# Editing a nanobody against a GYD family protein

The target was a GYD family protein from Alphaproteobacteria.

Target sequence: MLTFVMLTRLSSEAVRSPEALEDLERQVMERVRKECPDVEWVNSYAILGPCDYLDIFRAKDIETASKVSTLVRTFGHAHTEIWTATEWGRFKEIVRTL

Starting nanobody, numbered sequentially along the chain: QVQLVESGGGSVQAGGSLRLSCAASGNPYILQAMGWFRQGPGKEREGVASIRLGDGKTYYTDSVKGRFTISQDNAKNTIYLQMNSLKPEDTAMYFCAGLNYNPDNLLDPDLWKYWGRGTQVTVSS

Backbone model:
Amino acid sequence: MLTFVMLTRLSSEAVRSPEALEDLERQVMERVRKECPDVEWVNSYAILGPCDYLDIFRAKDIETASKVSTLVRTFGHAHTEIWTATEWGRFKEIVRTL
Amino acid sequence: QVQLVESGGGSVQAGGSLRLSCAASGNPYILQAMGWFRQGPGKEREGVASIRLGDGKTYYTDSVKGRFTISQDNAKNTIYLQMNSLKPEDTAMYFCAGLNYNPDNLLDPDLWKYWGRGTQVTVSS
């Protein structure tokens, strides 16, 4: 399983109230659960910076991660980017072999 | 994180019914599966019933098949366990659990990550 970080930026038109935001999150995640059952969700954060949300998830491959990202983008009011990530402990093991 | 709160436990005579509820809050949308586990006196915790939240597929341990039904209400982030034809051996503390992925064995308690505090079910003869 590979670790991915997804950064999401909502457009200025996307959310007009806290209730609309929660409804949007529910709808997106219901679709992701149905279409991407092989994903492990690690955690989610509101970061309120250059992006609005940060989600950490694990998936088998980039195709699965791309499907997640595309589902989030298809609501028409979000931009996403996907980063691969290596856990810090694992990264130190790699460095040890250099 | 994720909080799980059970309700609906109590005492009932053999042959009776109870319905348990478990509401998920905090960040419930990371959950891929939810389930019910139980622990009788002096016994290990065992899987009772579980559900995959995305497609609604359900799993039951053999001793409860035909008597217990797990269901979900995704709008409320809640699962239920309808327990019919209760037997004294069903007496246990019942725990709601959540998982942020779908494993191959949805009844193995060692795989589950988020746990409620439990609700007691007592079935008298």

All structures and binding effects described here were computed, not measured.

## Mutant 1

Tyr29→Phe/Leu53→Ile was predicted to weaken binding greatly. The binder's Tyr29, in CDR1, had rested against the target's helix at Glu25, Arg26 and Met29, while its Leu53, in CDR2, touched target Arg33. Removing a hydroxyl and shifting a branch point were modest changes, yet no reliable pose emerged, and the contacts did not explain why. The starting design was kept.

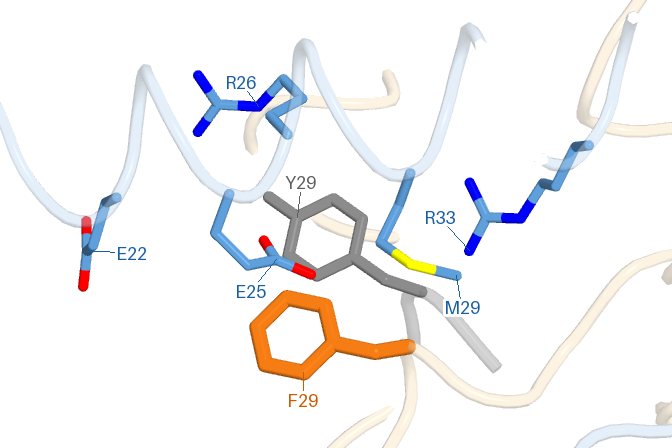
Tyr29→Phe near target Glu25, Arg26 and Met29, with the old side chain gray, the new one orange and target residues blue. Each close-up shows one of several predicted models, with close polar atoms joined by dashes; a bond that most other predictions lack is treated as absent in the text.

## Mutant 2

Pro28→Asn/Leu53→Arg/Tyr101→Asn was expected to reduce affinity sharply. The binder's Pro28 backbone had hydrogen-bonded to target Arg33, and its Tyr101, in CDR3, had lain against target Glu40. Losing proline may have loosened CDR1, and arginine at 53 may have repelled Arg33, but the complex could not be modelled with confidence.

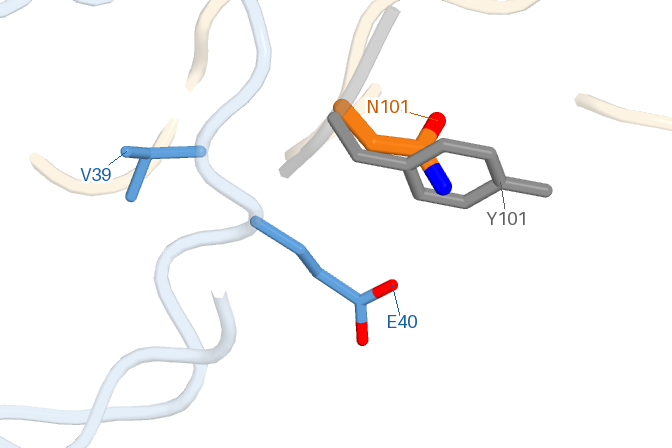
Tyr101→Asn beside target Val39 and Glu40.

## Mutant 3

For Leu31→Ile/Asn100→Thr, predicted binding was much weaker. The binder's Leu31 backbone had bonded to target Arg33. Its Asn100, in CDR3, had packed against target Trp41 and hydrogen-bonded to that strand residue's backbone through both main chain and side chain. Both replacements branch close to the backbone, which might have disturbed these bonds; no dependable pose remained.

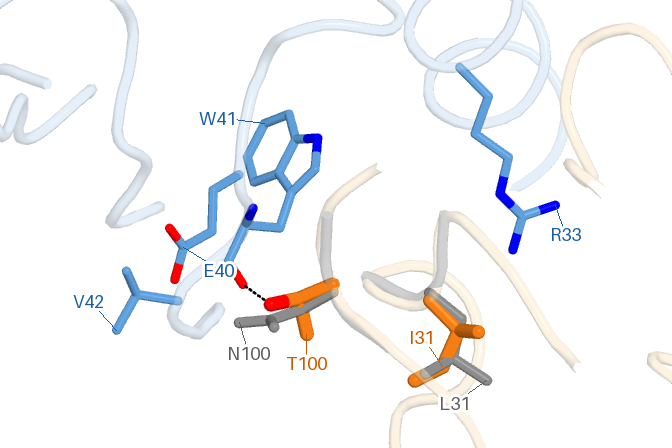
Asn100→Thr and Leu31→Ile with target Arg33, Glu40 and Trp41.

## Mutant 4

Arg52→Glu/Leu53→Ser/Asn100→Ser was also expected to reduce affinity greatly. The binder's Arg52 had only grazed target Pro37. The serines offered less surface to target Arg33 and a shorter reach toward the Trp41 backbone, either of which could have mattered. The mutant's placement was uncertain.

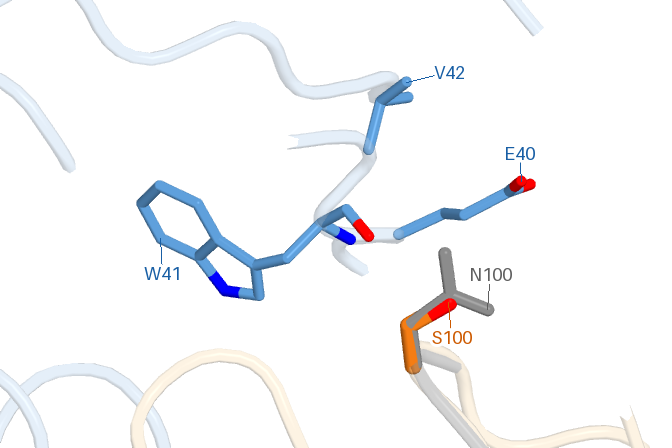
Asn100→Ser, overlaid on the earlier pose, near target Glu40, Trp41 and Val42.

## Mutant 5

Tyr29→Phe/Asn100→Tyr was predicted to weaken binding severely, leaving no credible pose. The binder lost the hydroxyl beside the target helix and swapped the compact amide at target Trp41 for a bulky ring, which probably could not make the same hydrogen bond.

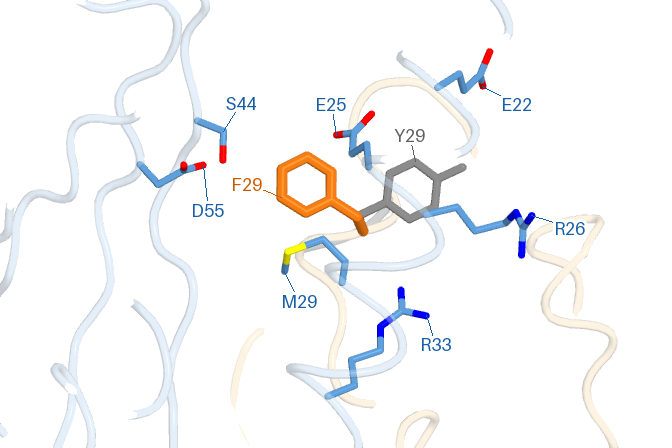
Tyr29→Phe, overlaid on the earlier pose, near target Glu25, Arg26 and Met29.

## Mutant 6

Tyr29→Asn/Gln32→Phe/Leu53→His was predicted to strengthen binding, and became the best design so far. In CDR1, the binder's Gln32 had hydrogen-bonded to the target's Val39 backbone and touched Trp41. Phe32 instead packed against Arg33 and Val39, whose hydrocarbon portions plausibly suited a ring.

The binder's Asn29 gave up target Arg26 but still touched Glu25 and Met29, hydrogen-bonding to Glu25 and, through its backbone, to Arg33. His53 stayed against Arg33. Elsewhere, binder Asn27 gained a hydrogen bond to target Asn43, while Pro28 and Leu31 lost their backbone bonds to Arg33. This comparison alone could not apportion credit among the edits.

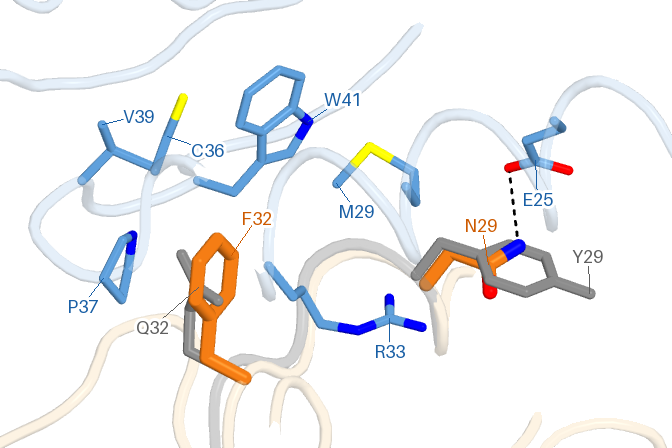
Gln32→Phe and Tyr29→Asn with target Glu25, Met29, Arg33 and Val39.

## Mutant 7

Ile30→Glu/Gly54→Leu/Asn102→Asp was expected to reduce affinity far below that of mutant 6. The binder's Ile30 (CDR1) had packed against target Trp41, Gly54 (CDR2) had brushed target Arg33 and Lys34, and Asn102 (CDR3) had hydrogen-bonded to the target's Pro37 backbone. No convincing pose formed, perhaps because glutamate suited the ring poorly or aspartate could not donate a hydrogen bond.

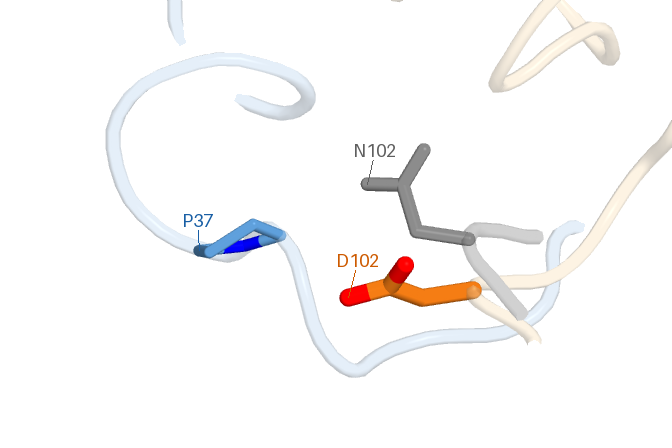
Asn102→Asp, overlaid on the earlier pose, beside target Pro37.

## Mutant 8

With Ile30→Val/Phe32→Tyr, predicted affinity fell steeply. Valine trimmed the binder's surface facing target Trp41, and tyrosine added a hydroxyl to the ring lying against target Arg33 and Val39. A close fit may have been upset, though without a trustworthy pose the cause stayed unclear.

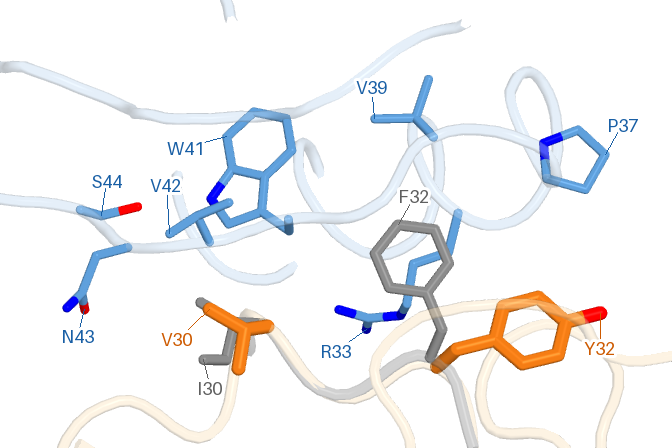
Phe32→Tyr and Ile30→Val with target Arg33, Val39 and Trp41.

## Mutant 9

Asn29→Tyr/Phe32→Arg/Lys113→Ser was predicted to weaken binding greatly and gave no reliable pose. Binder position 29 regained its original residue, but Arg32 brought positive charge toward target Arg33, and Ser113 could not keep the salt bridge that Lys113, in CDR3, had made with target Glu40. Either charge change could have contributed.

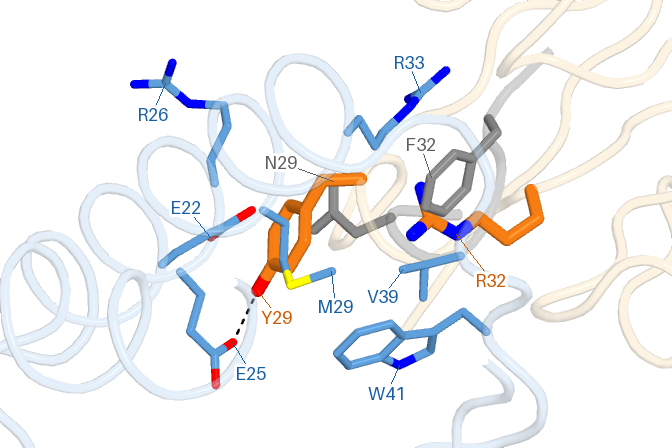
Phe32→Arg and Asn29→Tyr with target Glu25, Arg26, Arg33 and Val39.

## Mutant 10

A large drop in affinity was expected for Phe32→Thr/Gly54→Tyr/Asn102→Trp. The binder lost its ring against target Arg33 and Val39, and gained bulk at the glycine and at the amide that had bonded to target Pro37. Lost packing or crowding might explain why no clear pose was found.

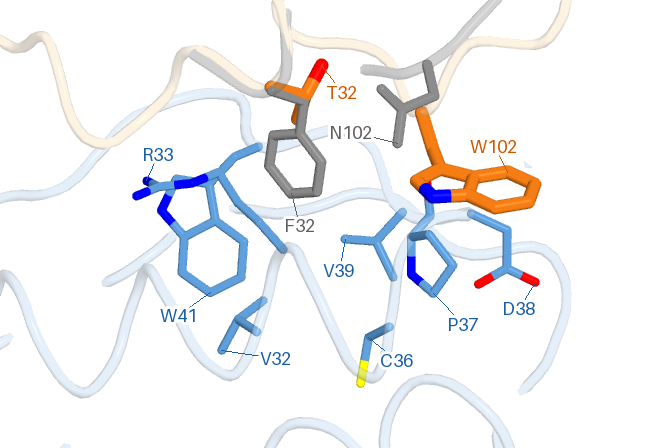
Phe32→Thr and Asn102→Trp, overlaid on the earlier pose, near target Arg33, Pro37 and Val39.

## Mutant 11

Ile30→Arg/Asn102→Phe was predicted to weaken binding drastically. A long, charged side chain replaced the binder's compact contact with target Trp41, and phenylalanine had no side-chain donor for the target's Pro37 backbone. Both were plausible costs, but the pose was too uncertain to check.

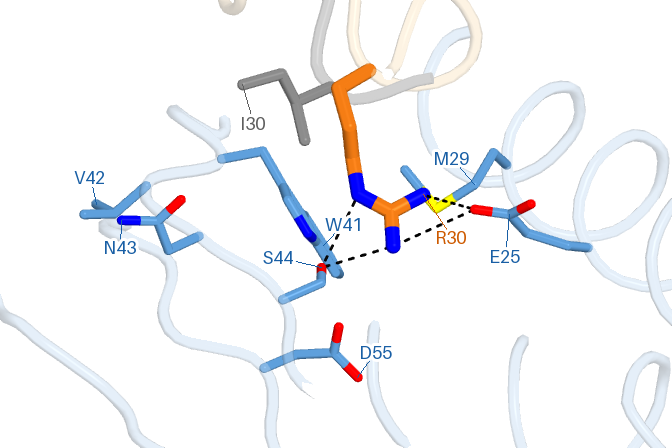
Ile30→Arg near target Met29, Trp41 and Asn43.

## Mutant 12

Asn27→Ile/Phe32→Leu/Asn102→Asp was expected to reduce affinity greatly, with no secure placement on the target. The binder lost the amides that had bonded to target Asn43 and Pro37. Leu32 remained hydrophobic but lacked a flat face, so it may have covered target Arg33 and Val39 less well.

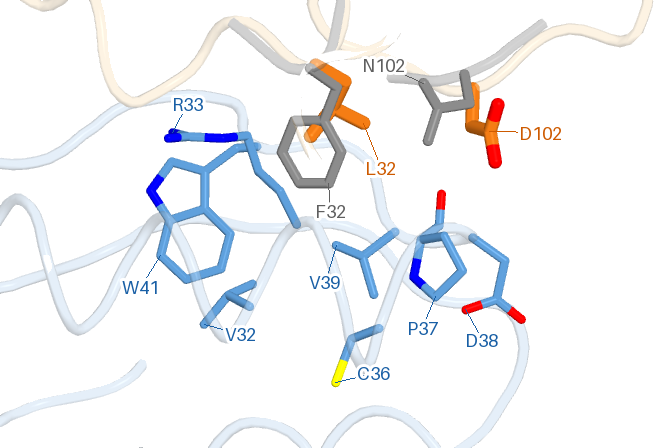
Phe32→Leu and Asn102→Asp, overlaid on the earlier pose, near target Arg33, Pro37 and Val39.

## Mutant 13

Predicted binding was far weaker for Ile30→Asn/Gly54→Glu. Glutamate on the binder might have attracted target Arg33 and Lys34, yet no dependable pose resulted. Placing a polar group against target Trp41, or losing glycine's backbone freedom, may have outweighed any attraction.

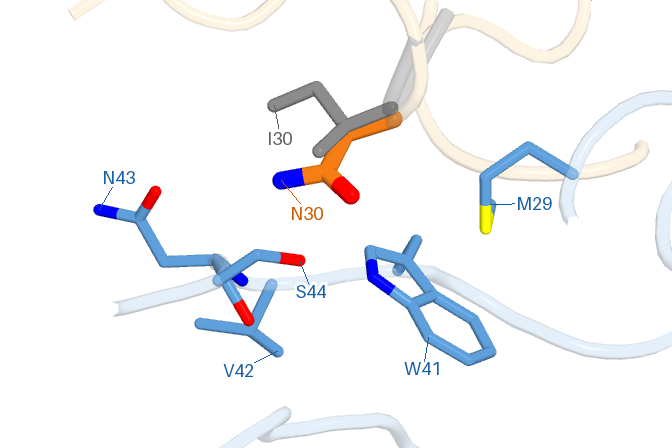
Ile30→Asn, overlaid on the earlier pose, near target Met29 and Trp41.

## Mutant 14

Gly54→Tyr/Asn100→Gln/Tyr101→Trp was predicted to weaken binding sharply. All three edits enlarged binder residues, facing target Arg33 and Lys34, Trp41, and Glu40 respectively. Glutamine kept the amide, but its extra length may have misaligned the bond to the Trp41 backbone. The modelled complex was unreliable.

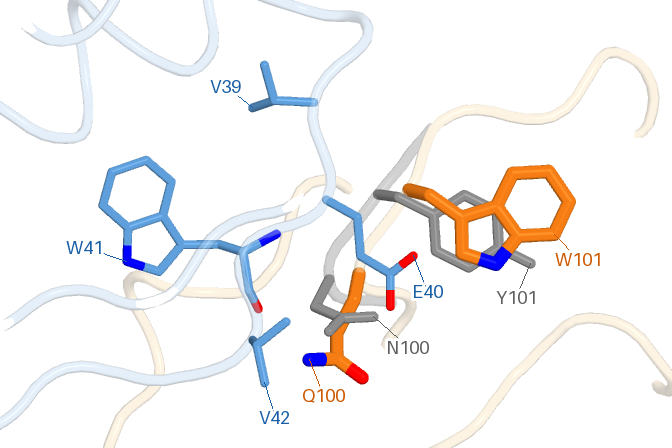
Asn100→Gln and Tyr101→Trp, overlaid on the earlier pose, beside target Glu40 and Trp41.

## Mutant 15

Phe32→Leu/Asn100→Asp was expected to reduce affinity severely, and yielded no credible pose. The binder lost its ring at target Arg33 and Val39. Aspartate matched asparagine's size but lacked its donor and brought negative charge near target Glu40, possibly unsettling the pairing with Trp41.

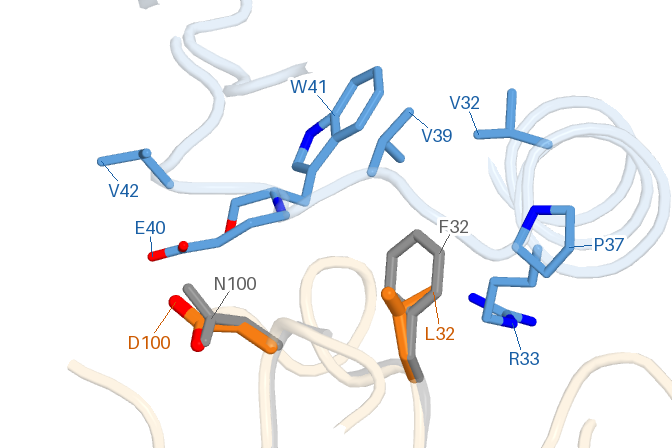
Phe32→Leu and Asn100→Asp, overlaid on the earlier pose, near target Arg33, Val39, Glu40 and Trp41.

## Mutant 16

Asn29→Tyr/His53→Leu was predicted to strengthen binding greatly relative to mutant 6, and both edits were kept. The binder's Tyr29 again spanned target Glu25, Arg26 and Met29, replacing Asn29's hydrogen bonds with broader packing, while Leu53 rested against target Arg33. The backbone bonds from binder Pro28 and Leu31 to Arg33 returned, and the bond from Asn27 to target Asn43 disappeared. Together, the restored residues seemed to seat CDR1 better along the helix.

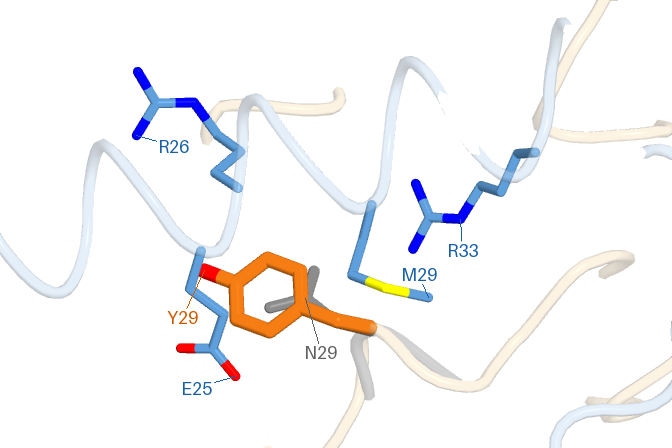
Asn29→Tyr with target Glu25, Arg26, Met29 and Arg33.

## The final design

Mutant 16 was the best design overall: QVQLVESGGGSVQAGGSLRLSCAASGNPYILFAMGWFRQGPGKEREGVASIRLGDGKTYYTDSVKGRFTISQDNAKNTIYLQMNSLKPEDTAMYFCAGLNYNPDNLLDPDLWKYWGRGTQVTVSS

It differed from the start only by Gln32→Phe, so that edit alone accounted for its much stronger predicted binding. Confidence in the modelled interface was moderate.

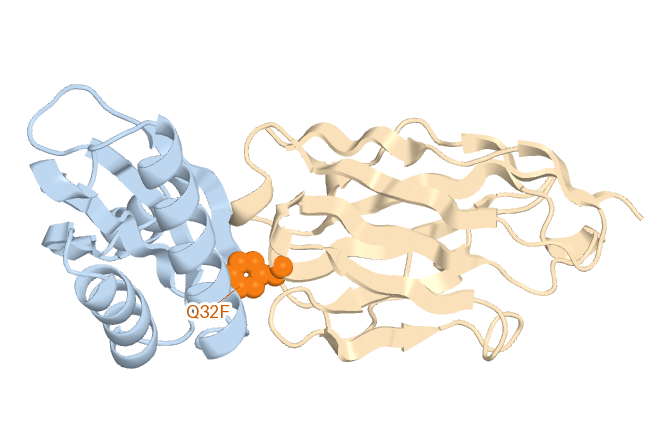
The whole final complex, with the target pale blue, the binder pale orange and the side chain that differs from the start, Phe32, as orange spheres.

## What the target wanted from a binder

The predictions favored a binder that bridged the target's helix and nearby strand. On the helix, they favored tyrosine at binder position 29 across Glu25, Arg26 and Met29. Target Arg33 was the hub, bonding to the backbone of binder Pro28 and Leu31 and packing against hydrophobic Leu53 and Phe32. The clearest preference was for phenylalanine over glutamine at 32, against target Arg33 and Val39.

Along the target's strand and preceding loop, the favored binder kept hydrophobic Ile30 against Trp41, aromatic Tyr101 against Glu40, and the short amides Asn100 and Asn102 bonding to the backbone at Trp41 and Pro37.

The predictions disfavored mutants that replaced those asparagines or Ile30, added a side chain at binder Gly54, or put arginine near target Arg33. Because these edits always came with others, they were cautions rather than individually established rules.